Researcher: The surface this binder covers combines a set of strands with neighbouring loops, some charged and some hydrophobic. It belongs to an Actinomycetes deazaflavin-dependent oxidoreductase of the nitroreductase family.

The target sequence is: MTAELPPRLARMSRVPLRLLTWGLPMPPLVLLVTRGRRSGRQRVAPVALLRHDGREWLVAPFGETAWVLNARADAEATLRRGRRTRAVRLVEVDDVRKPEILLAYRRRFRLIPFVREAFGAHPREGVAAFGREGARHPVFRIEP

The starting minibinder, 63 residues with two helices, is: GRYKEIDKEDLEAQLAYFAALNALNGYMEILAKAGLEGSEPFKDAARMYSELMRAYLRNFDID

The predicted pose of the binder on its target:
Amino acid sequence: MTAELPPRLARMSRVPLRLLTWGLPMPPLVLLVTRGRRSGRQRVAPVALLRHDGREWLVAPFGETAWVLNARADAEATLRRGRRTRAVRLVEVDDVRKPEILLAYRRRFRLIPFVREAFGAHPREGVAAFGREGARHPVFRIEP
Amino acid sequence: GRYKEIDKEDLEAQLAYFAALNALNGYMEILAKAGLEGSEPFKDAARMYSELMRAYLRNFDID
Repeated sequence: MTAELPPRLARMSRVPLRLLTWGLPMPPLVLLVTRGRRSGRQRVAPVALLRHDGREWLVAPFGETAWVLNARADAEATLRRGRRTRAVRLVEVDDVRKPEILLAYRRRFRLIPFVREAFGAHPREGVAAFGREGARHPVFRIEP
Repeated sequence: GRYKEIDKEDLEAQLAYFAALNALNGYMEILAKAGLEGSEPFKDAARMYSELMRAYLRNFDID
């Protein structure tokens, strides 16, 4: 099945892909590579890498998408930014720690349209308000 | 290895989505820094970002 891009964005996607695959020096999205839990095939997904409290985190704003289910089945993954890759383990965060991480994510990526829409709580309501978001948004800590 | 290789055509298509999303985000960041977060160009970029992400998930959110 061939992916379809909106016509205007399809023209933009003809920009040299080689430059785009060698990394985006300032972009929030990096590639996460997981093992497909059903197929065993390599799967890629765009994820936003959150740095917070001296650690790195991934948040799934859309819930249990494919990369989340794959990471739960096989915690070993690869992060790729351009030519740089690193092997990581994805450790899912329990509900107790999630509100702080979700608030940090919501603040850091506030310009990404679906981030604003994914959270019912607003940052001005404080950390405790993000407790009600936890079940909707899996969170993983990235470990070496 | 540990995985079967990804289809080359599928990877290239996904990288195109990824690049476009990052470019739109960079553009929105520049506009926001210039005080234009409510402007029509910003709203256009945000709408395109949302459309592109939805198309990506429809096509590539598999196993």

Modeller: Every structure and binding change here is computed rather than measured, reflecting how a prediction model rates each variant's interface. Each round is compared with the parent, the best design so far, and replacements carry forward only when they improve on it.

Researcher: Met48, in the binder's second helix, rests against target Met12. Does changing Met48 to Leu make a worse binder?

Modeller: No, it is predicted to bind about the same. Leu48 only grazes target Arg8, while binder Tyr27 picks up Met12, which may offset the loss.

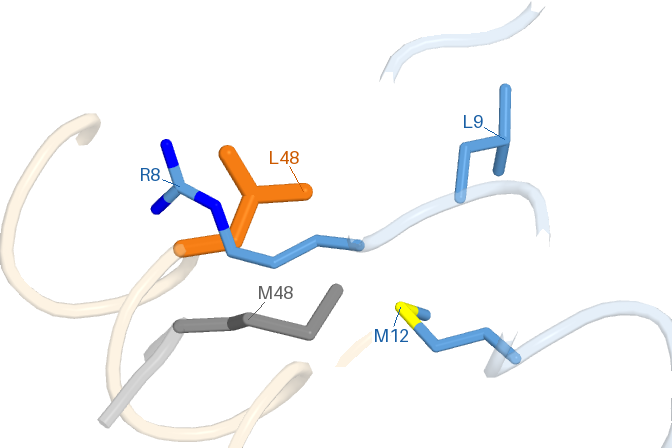
Met48 to Leu, with the old side chain gray, the new one orange, and target Arg8, Leu9 and Met12 blue. These views use one predicted model apiece and draw its polar contacts as dashes; some don't hold up in repeat predictions, and the text doesn't count them.

Researcher: In the binder's opening loop, Arg2 contacts target Asp74 and Glu76, and the Glu5 backbone hydrogen-bonds to target Arg41. Are Arg2 to Phe and Glu5 to Met tolerated?

Modeller: Yes, with predicted affinity unchanged. Phe2 finds no lasting partner and Met5 only brushes the target, so the old contacts, including the Asp74 salt bridge, seem dispensable.

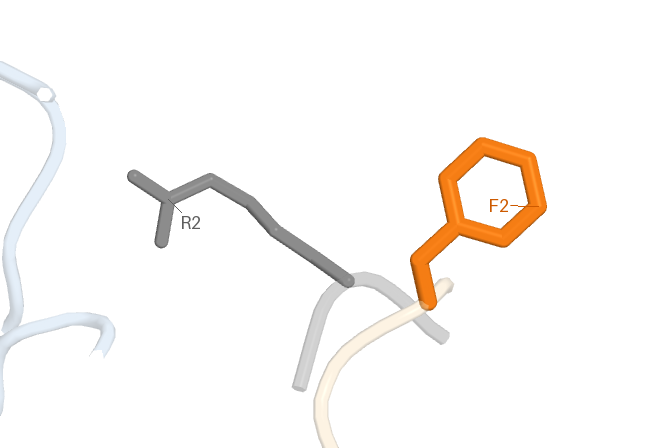
Arg2 to Phe, with the old binder overlaid on the new pose.

Researcher: Binder Tyr3 lies against target Thr34, Arg35 and Gln42. Tyr56, in the second helix, touches target Pro46 and hydrogen-bonds to the Val44 backbone. Are Tyr3 to Asn and Tyr56 to Ile worth making?

Modeller: Probably not; binding is predicted to fall. Asn3 hardly reaches the target, and Ile56 keeps Pro46 without the hydrogen bond. Less aromatic surface against the strands is a likely cause, though either replacement could be responsible.

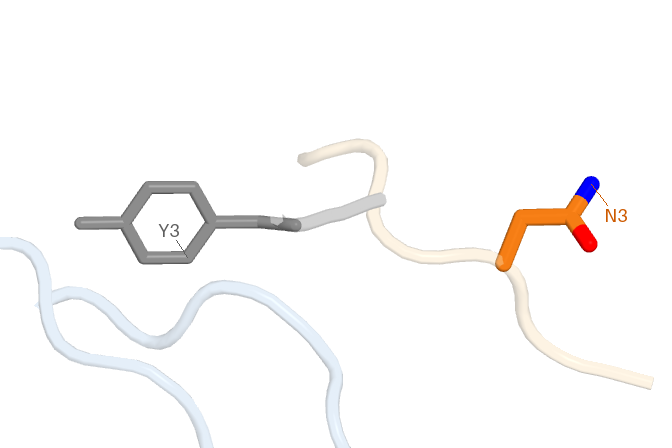
Tyr3 to Asn, with the old binder overlaid on the new pose.

Researcher: Starting from those same tyrosines on the target's strands, do Tyr3 to Trp and Tyr56 to Trp weaken the interaction?

Modeller: No, the modelled interaction tightens, and both enter the parent. The pose shifts, with Trp3 adding target Val33 and Glu76 to the tyrosine's contacts, and Trp56 covering target Ala45 and Pro46. Broader rings plausibly outweigh the lost hydrogen bond, but the credit belongs to the pair.

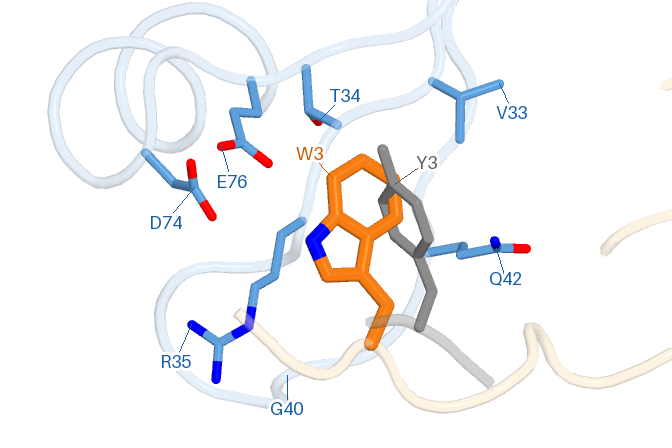
Tyr3 to Trp among target Val33, Thr34, Arg35, Gln42 and Glu76.

Researcher: In the binder's first helix, Asn25 touches target Pro28 and hydrogen-bonds to the Leu29 backbone. Binder Glu29 meets target Pro27 and Pro28 and pairs with Arg108. What do Asn25 to Phe and Glu29 to Tyr do to the strength of the complex?

Modeller: Nothing notable is predicted. Phe25 sits against target Pro28 and Ile112, and Tyr29 against target Pro25 and Leu111. New hydrophobic contact may simply balance the lost polar bonds.

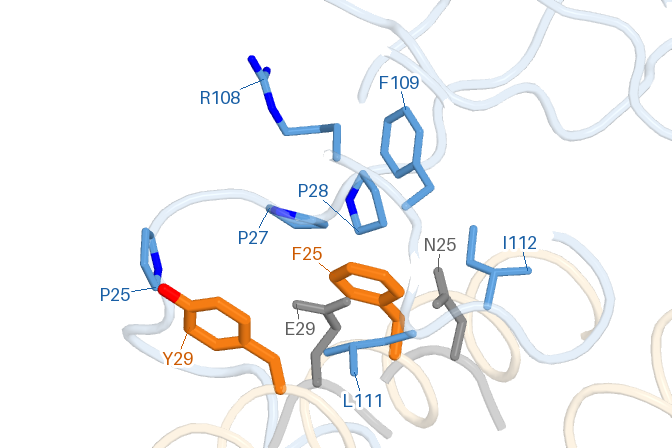
Asn25 to Phe and Glu29 to Tyr near target Pro25, Pro28, Leu111 and Ile112.

Researcher: Asp61, in the binder's tail, touches target Thr65 and Ala66, hydrogen-bonding to the latter's backbone. Is binding worse after changing Asp61 to Asn?

Modeller: No, it is expected to stay about level. Although the pose shifts, Asn61 retains Thr65 and the hydrogen bond, suggesting that the negative charge is unnecessary.

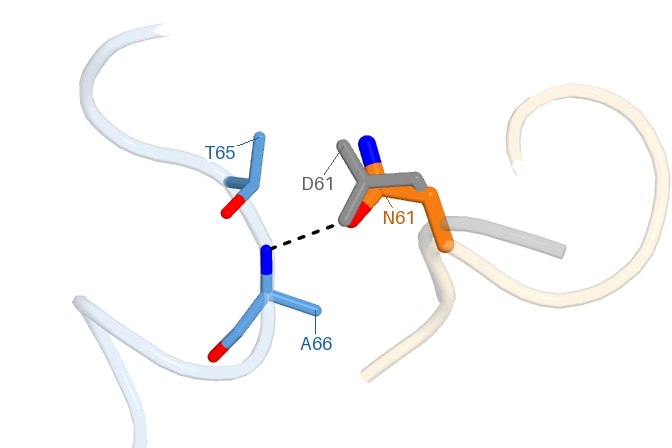
Asp61 to Asn beside target Thr65 and Ala66.

Researcher: Phe18, in the binder's first helix, covers target Leu29, Val30, Leu31 and Pro46, while binder Trp56 covers Ala45 and Pro46. Are Phe18 to Met and Trp56 to Leu tolerated?

Modeller: No, predicted affinity drops. Met18 keeps the same partners, but Leu56 loses Ala45, the pose moves, and binder Lys4 loses its backbone hydrogen bond with target Gly40. Flat rings may seat the helices better, though neither replacement is tested alone.

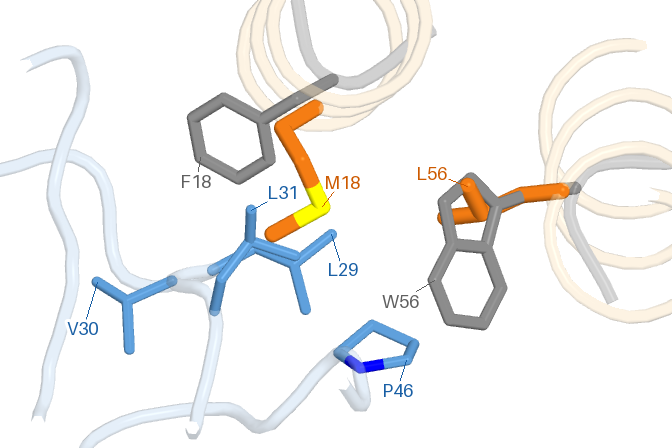
Phe18 to Met and Trp56 to Leu by target Leu29, Val30, Leu31 and Pro46, with the old binder overlaid on the new pose.

Researcher: Binder Leu21 touches target Pro46, and binder Asn25 contacts target Pro28 and Leu29. Do Leu21 to Ile and Asn25 to Arg weaken the interaction?

Modeller: No, the computed interaction is essentially unaffected. Ile21 makes little contact, while Arg25 lies along target Met26 and Leu29 and hydrogen-bonds to the Pro27 backbone. That bond perhaps substitutes for the asparagine's.

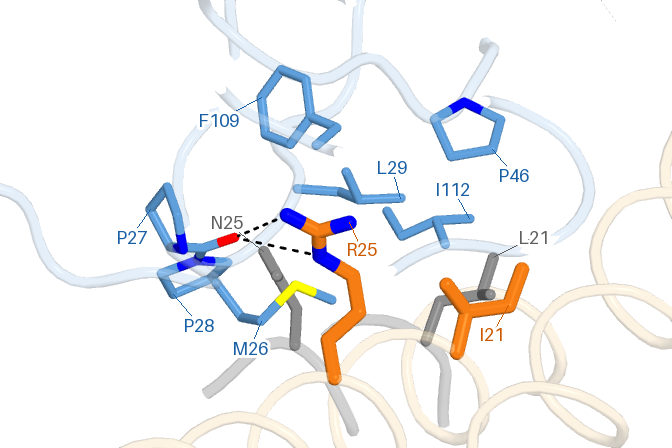
Leu21 to Ile and Asn25 to Arg near target Met26, Pro27, Leu29 and Pro46.

Researcher: Phe42, in the binder's second helix, meets target Leu111. The binder's last residue, Asp63, hydrogen-bonds to the target loop from Arg37 to Ser39 and pairs with Arg43. Are Phe42 to Val and Asp63 to Trp worthwhile?

Modeller: Not for binding; no change is expected. Val42 scarcely reaches Leu111, and Trp63 trades the polar network for packing against target Arg37, Arg38, Ala66 and Leu69. That packing, or a new salt bridge from binder Glu51 to target Arg8, may compensate.

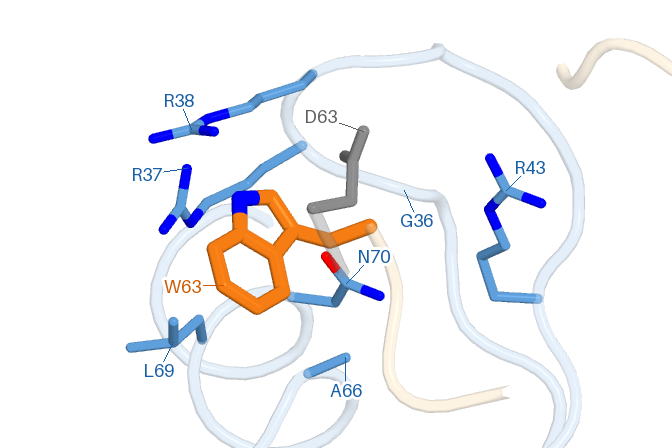
Asp63 to Trp among target Arg37, Arg38, Arg43, Ala66 and Leu69.

Researcher: Along the binder's second helix, Phe42 touches target Leu111, and Met53 touches target Pro46, Phe62 and Phe114. How do Phe42 to Met and Met53 to Phe affect the complex?

Modeller: Its predicted strength hardly moves. Both new side chains keep the old partners, so these hydrophobic patches appear to accept more than one shape.

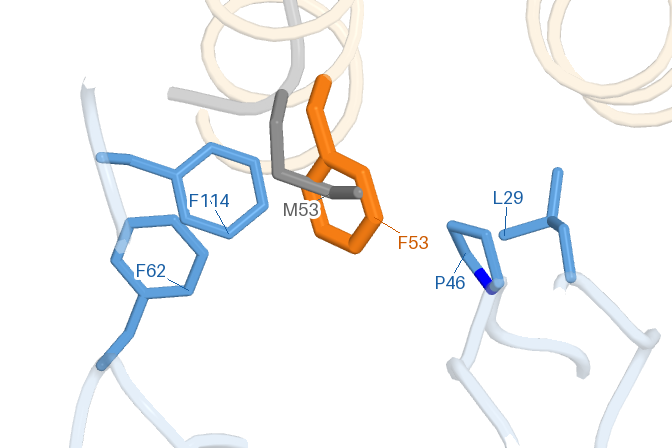
Met53 to Phe with target Leu29, Pro46, Phe62 and Phe114.

Researcher: Ile6, in the binder's opening loop, rests on target Gln42 and Val44, while binder Asp61 holds target Thr65 and Ala66. Do Ile6 to Trp and Asp61 to Leu give a worse binder than the parent?

Modeller: Yes, it is predicted to bind far worse. Trp6 keeps only Val44, Leu61 has no stable contact, and the shifted pose loses the bond from binder Lys4 to target Gly40. Tryptophan may crowd the loop, and leucine's side chain cannot hydrogen-bond as aspartate and asparagine can. Either or both could matter.

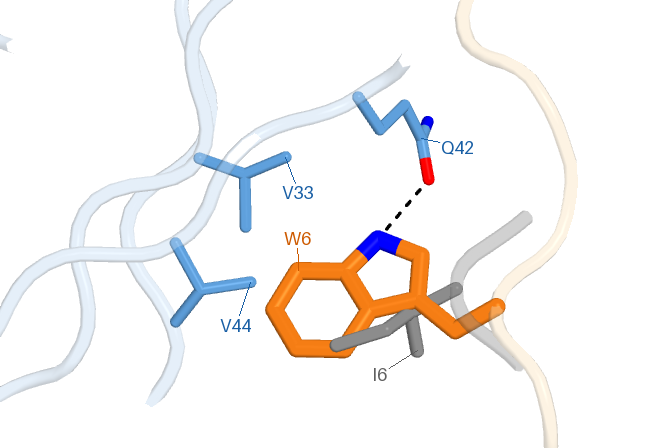
Ile6 to Trp by target Val33, Gln42 and Val44, with the old binder overlaid on the new pose.

Researcher: Lys33, in the binder's first helix, leans on target Pro25. Is Lys33 to Ala tolerated?

Modeller: Yes, computed affinity holds. Alanine makes no persistent contact, which suggests that the lysine contributes little.

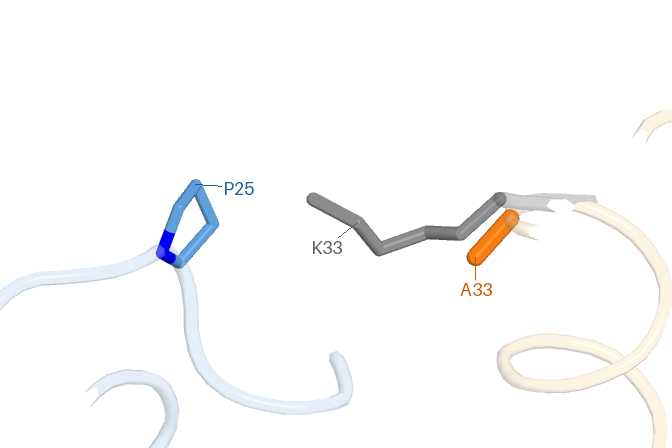
Lys33 to Ala beside target Pro25.

Researcher: Arg47, in the binder's second helix, just brushes target Pro113. Is Arg47 to Lys worth it?

Modeller: Not for binding, which is predicted to stay similar. Lys47 keeps the charge and lies against target Arg8, apparently exchanging one minor contact for another.

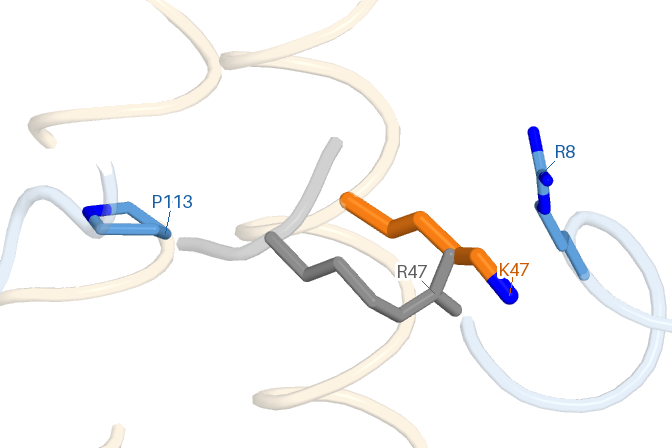
Arg47 to Lys with target Arg8 and Pro113.

Researcher: Gln14, in the binder's first helix, sits against target Val44. Does Gln14 to Thr weaken the interaction?

Modeller: No, it is predicted to tighten, so Thr14 joins the parent. It still touches Val44, and some packing elsewhere is lost, so the contacts do not explain the gain. A compact side chain may just fit this strand better.

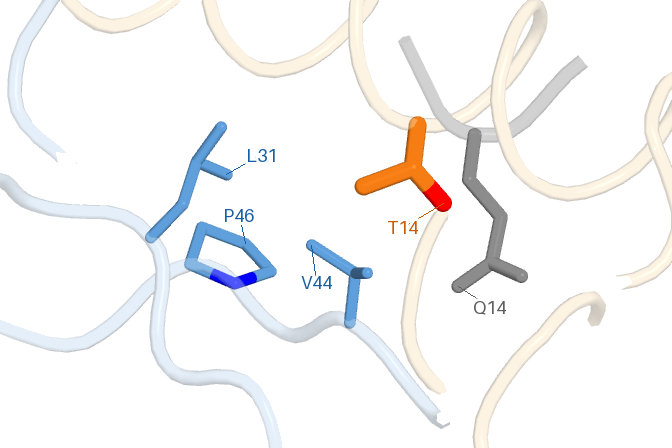
Gln14 to Thr near target Leu31, Val44 and Pro46.

Researcher: Binder Leu21 now touches target Leu29 and Pro46. Arg54, in the second helix, meets target Phe62 and pairs with Glu117. What do Leu21 to Ala and Arg54 to Lys do to binding?

Modeller: Nothing notable, by prediction. Lys54 preserves both contacts, probably because it is also long and positive. Ala21 only skims target Leu29, so bulk there looks optional.

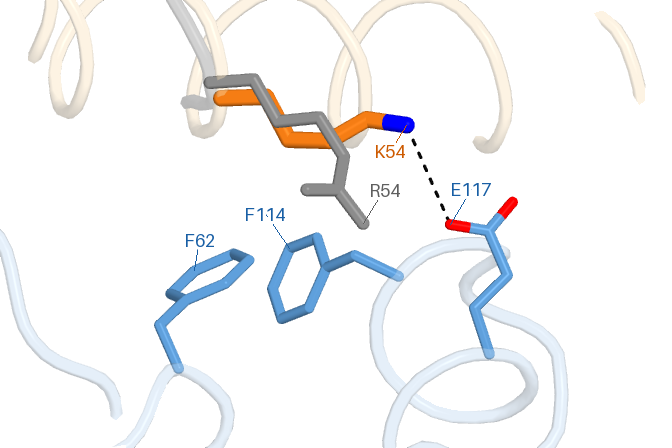
Arg54 to Lys with target Phe62, Phe114 and Glu117.

Researcher: Asp10, in the binder's first helix, forms a salt bridge with target Arg43, and Ser50, in the second, touches target Pro113. Is the binder worse with Asp10 to Glu and Ser50 to Arg?

Modeller: No, it is predicted to bind better, and both carry forward. Glu10 keeps its salt bridge, while Arg50 spans target Pro113 and Phe114 and pairs with Glu117. Arginine's reach and charge offer a plausible reason, but this round cannot separate the two replacements.

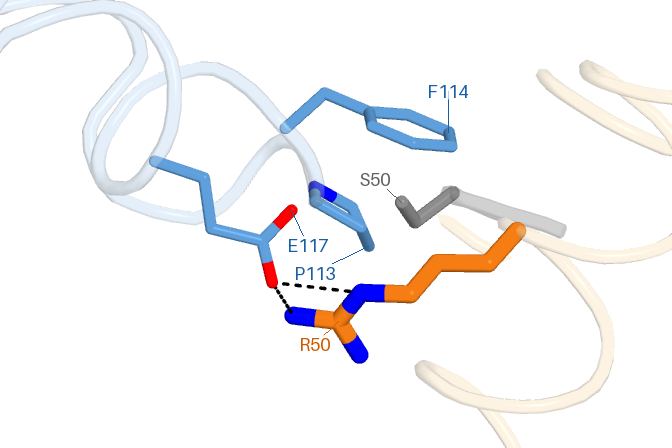
Ser50 to Arg beside target Pro113, Phe114 and Glu117.

Researcher: Tyr27, in the parent's first helix, has no regular partner on the target. Is Tyr27 to Glu tolerated?

Modeller: Yes, modelled affinity is unchanged. Glu27 finds no partner either, which probably explains why such different chemistry matters so little.

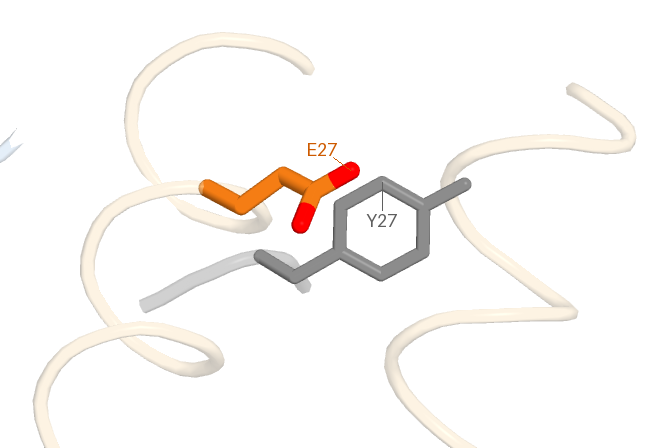
Tyr27 to Glu on the binder.

Researcher: Binder Asp7, in the opening loop, grazes target Arg41, and Leu15, in the first helix, grazes target Leu31. Would Asp7 to Glu and Leu15 to Met be worthwhile?

Modeller: Not for binding; no change is expected. Both longer side chains settle against those same residues, but the added contact seems too modest to count.

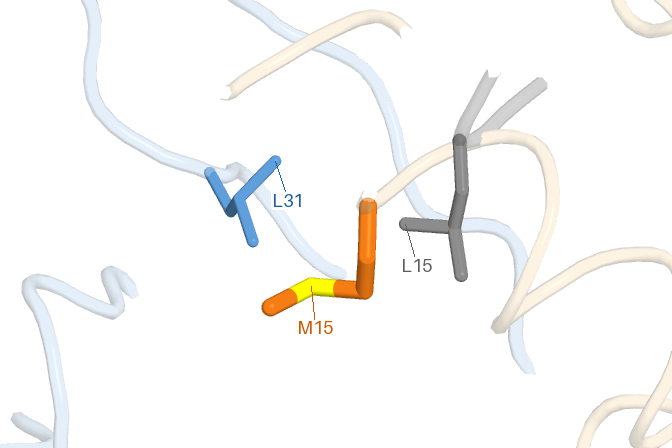
Leu15 to Met beside target Leu31.

Researcher: Binder Tyr27 still lacks a partner, and Asp61 still contacts target Thr65 and Ala66. Do Tyr27 to Glu and Asp61 to Asn together weaken the interaction?

Modeller: No, it is predicted to be essentially unaffected, as with each alone. Glu27 stays free, and Asn61 keeps Thr65 and the Ala66 hydrogen bond, which appears sufficient.

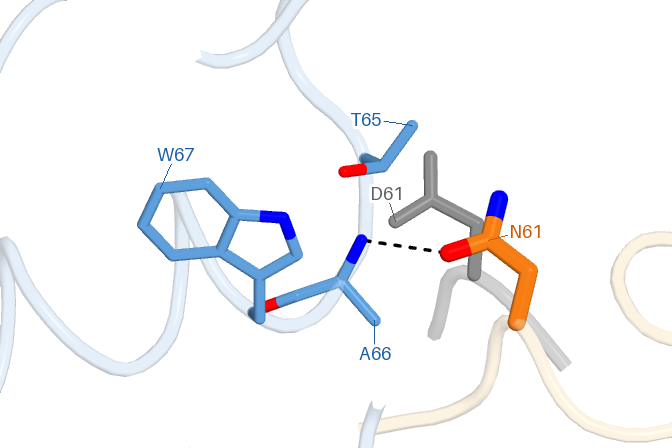
Asp61 to Asn near target Thr65, Ala66 and Trp67.

Researcher: Which design is best overall?

Modeller: The one carrying Tyr3 to Trp, Asp10 to Glu, Gln14 to Thr, Ser50 to Arg and Tyr56 to Trp. It is predicted to bind far better than the start, with a confidently modelled interface.

Its sequence is: GRWKEIDKEELEATLAYFAALNALNGYMEILAKAGLEGSEPFKDAARMYRELMRAWLRNFDID

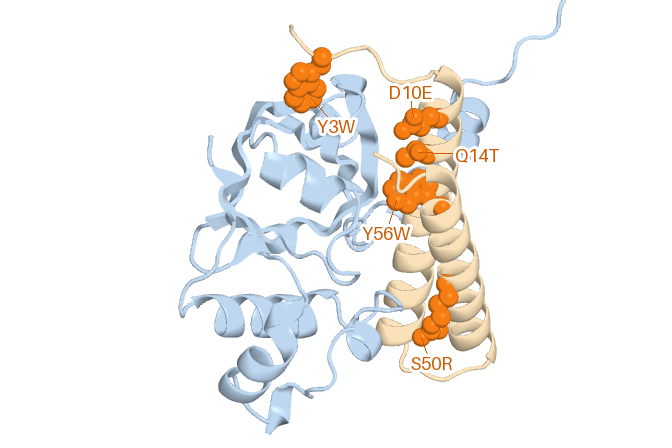
The whole final complex, with the target pale blue, the binder pale orange, and side chains that differ from the start as orange spheres.

Researcher: What does this target want from a binder?

Modeller: Over the target's strands, the predictions favor large aromatics, with tryptophans at binder positions 3 and 56, alongside Phe18 and a compact Thr14. The binder's Lys4 backbone bonds to target Gly40 and Gln42, and one of those bonds disappears in every round with weaker predicted binding.

On the target's hydrophobic loops, they favor nonpolar side chains at binder positions 42 and 53, with latitude in shape. They also favor matched charges, with an acid at position 10 for target Arg43 and arginine at 50 for target Glu117. At 61, either aspartate or asparagine supplies the hydrogen bond.

They argue against trading the strand-facing rings for smaller or aliphatic side chains, and against combining a bulky residue at 6 with a hydrophobic one at 61. Most of these preferences come from paired replacements, so each position's share remains uncertain.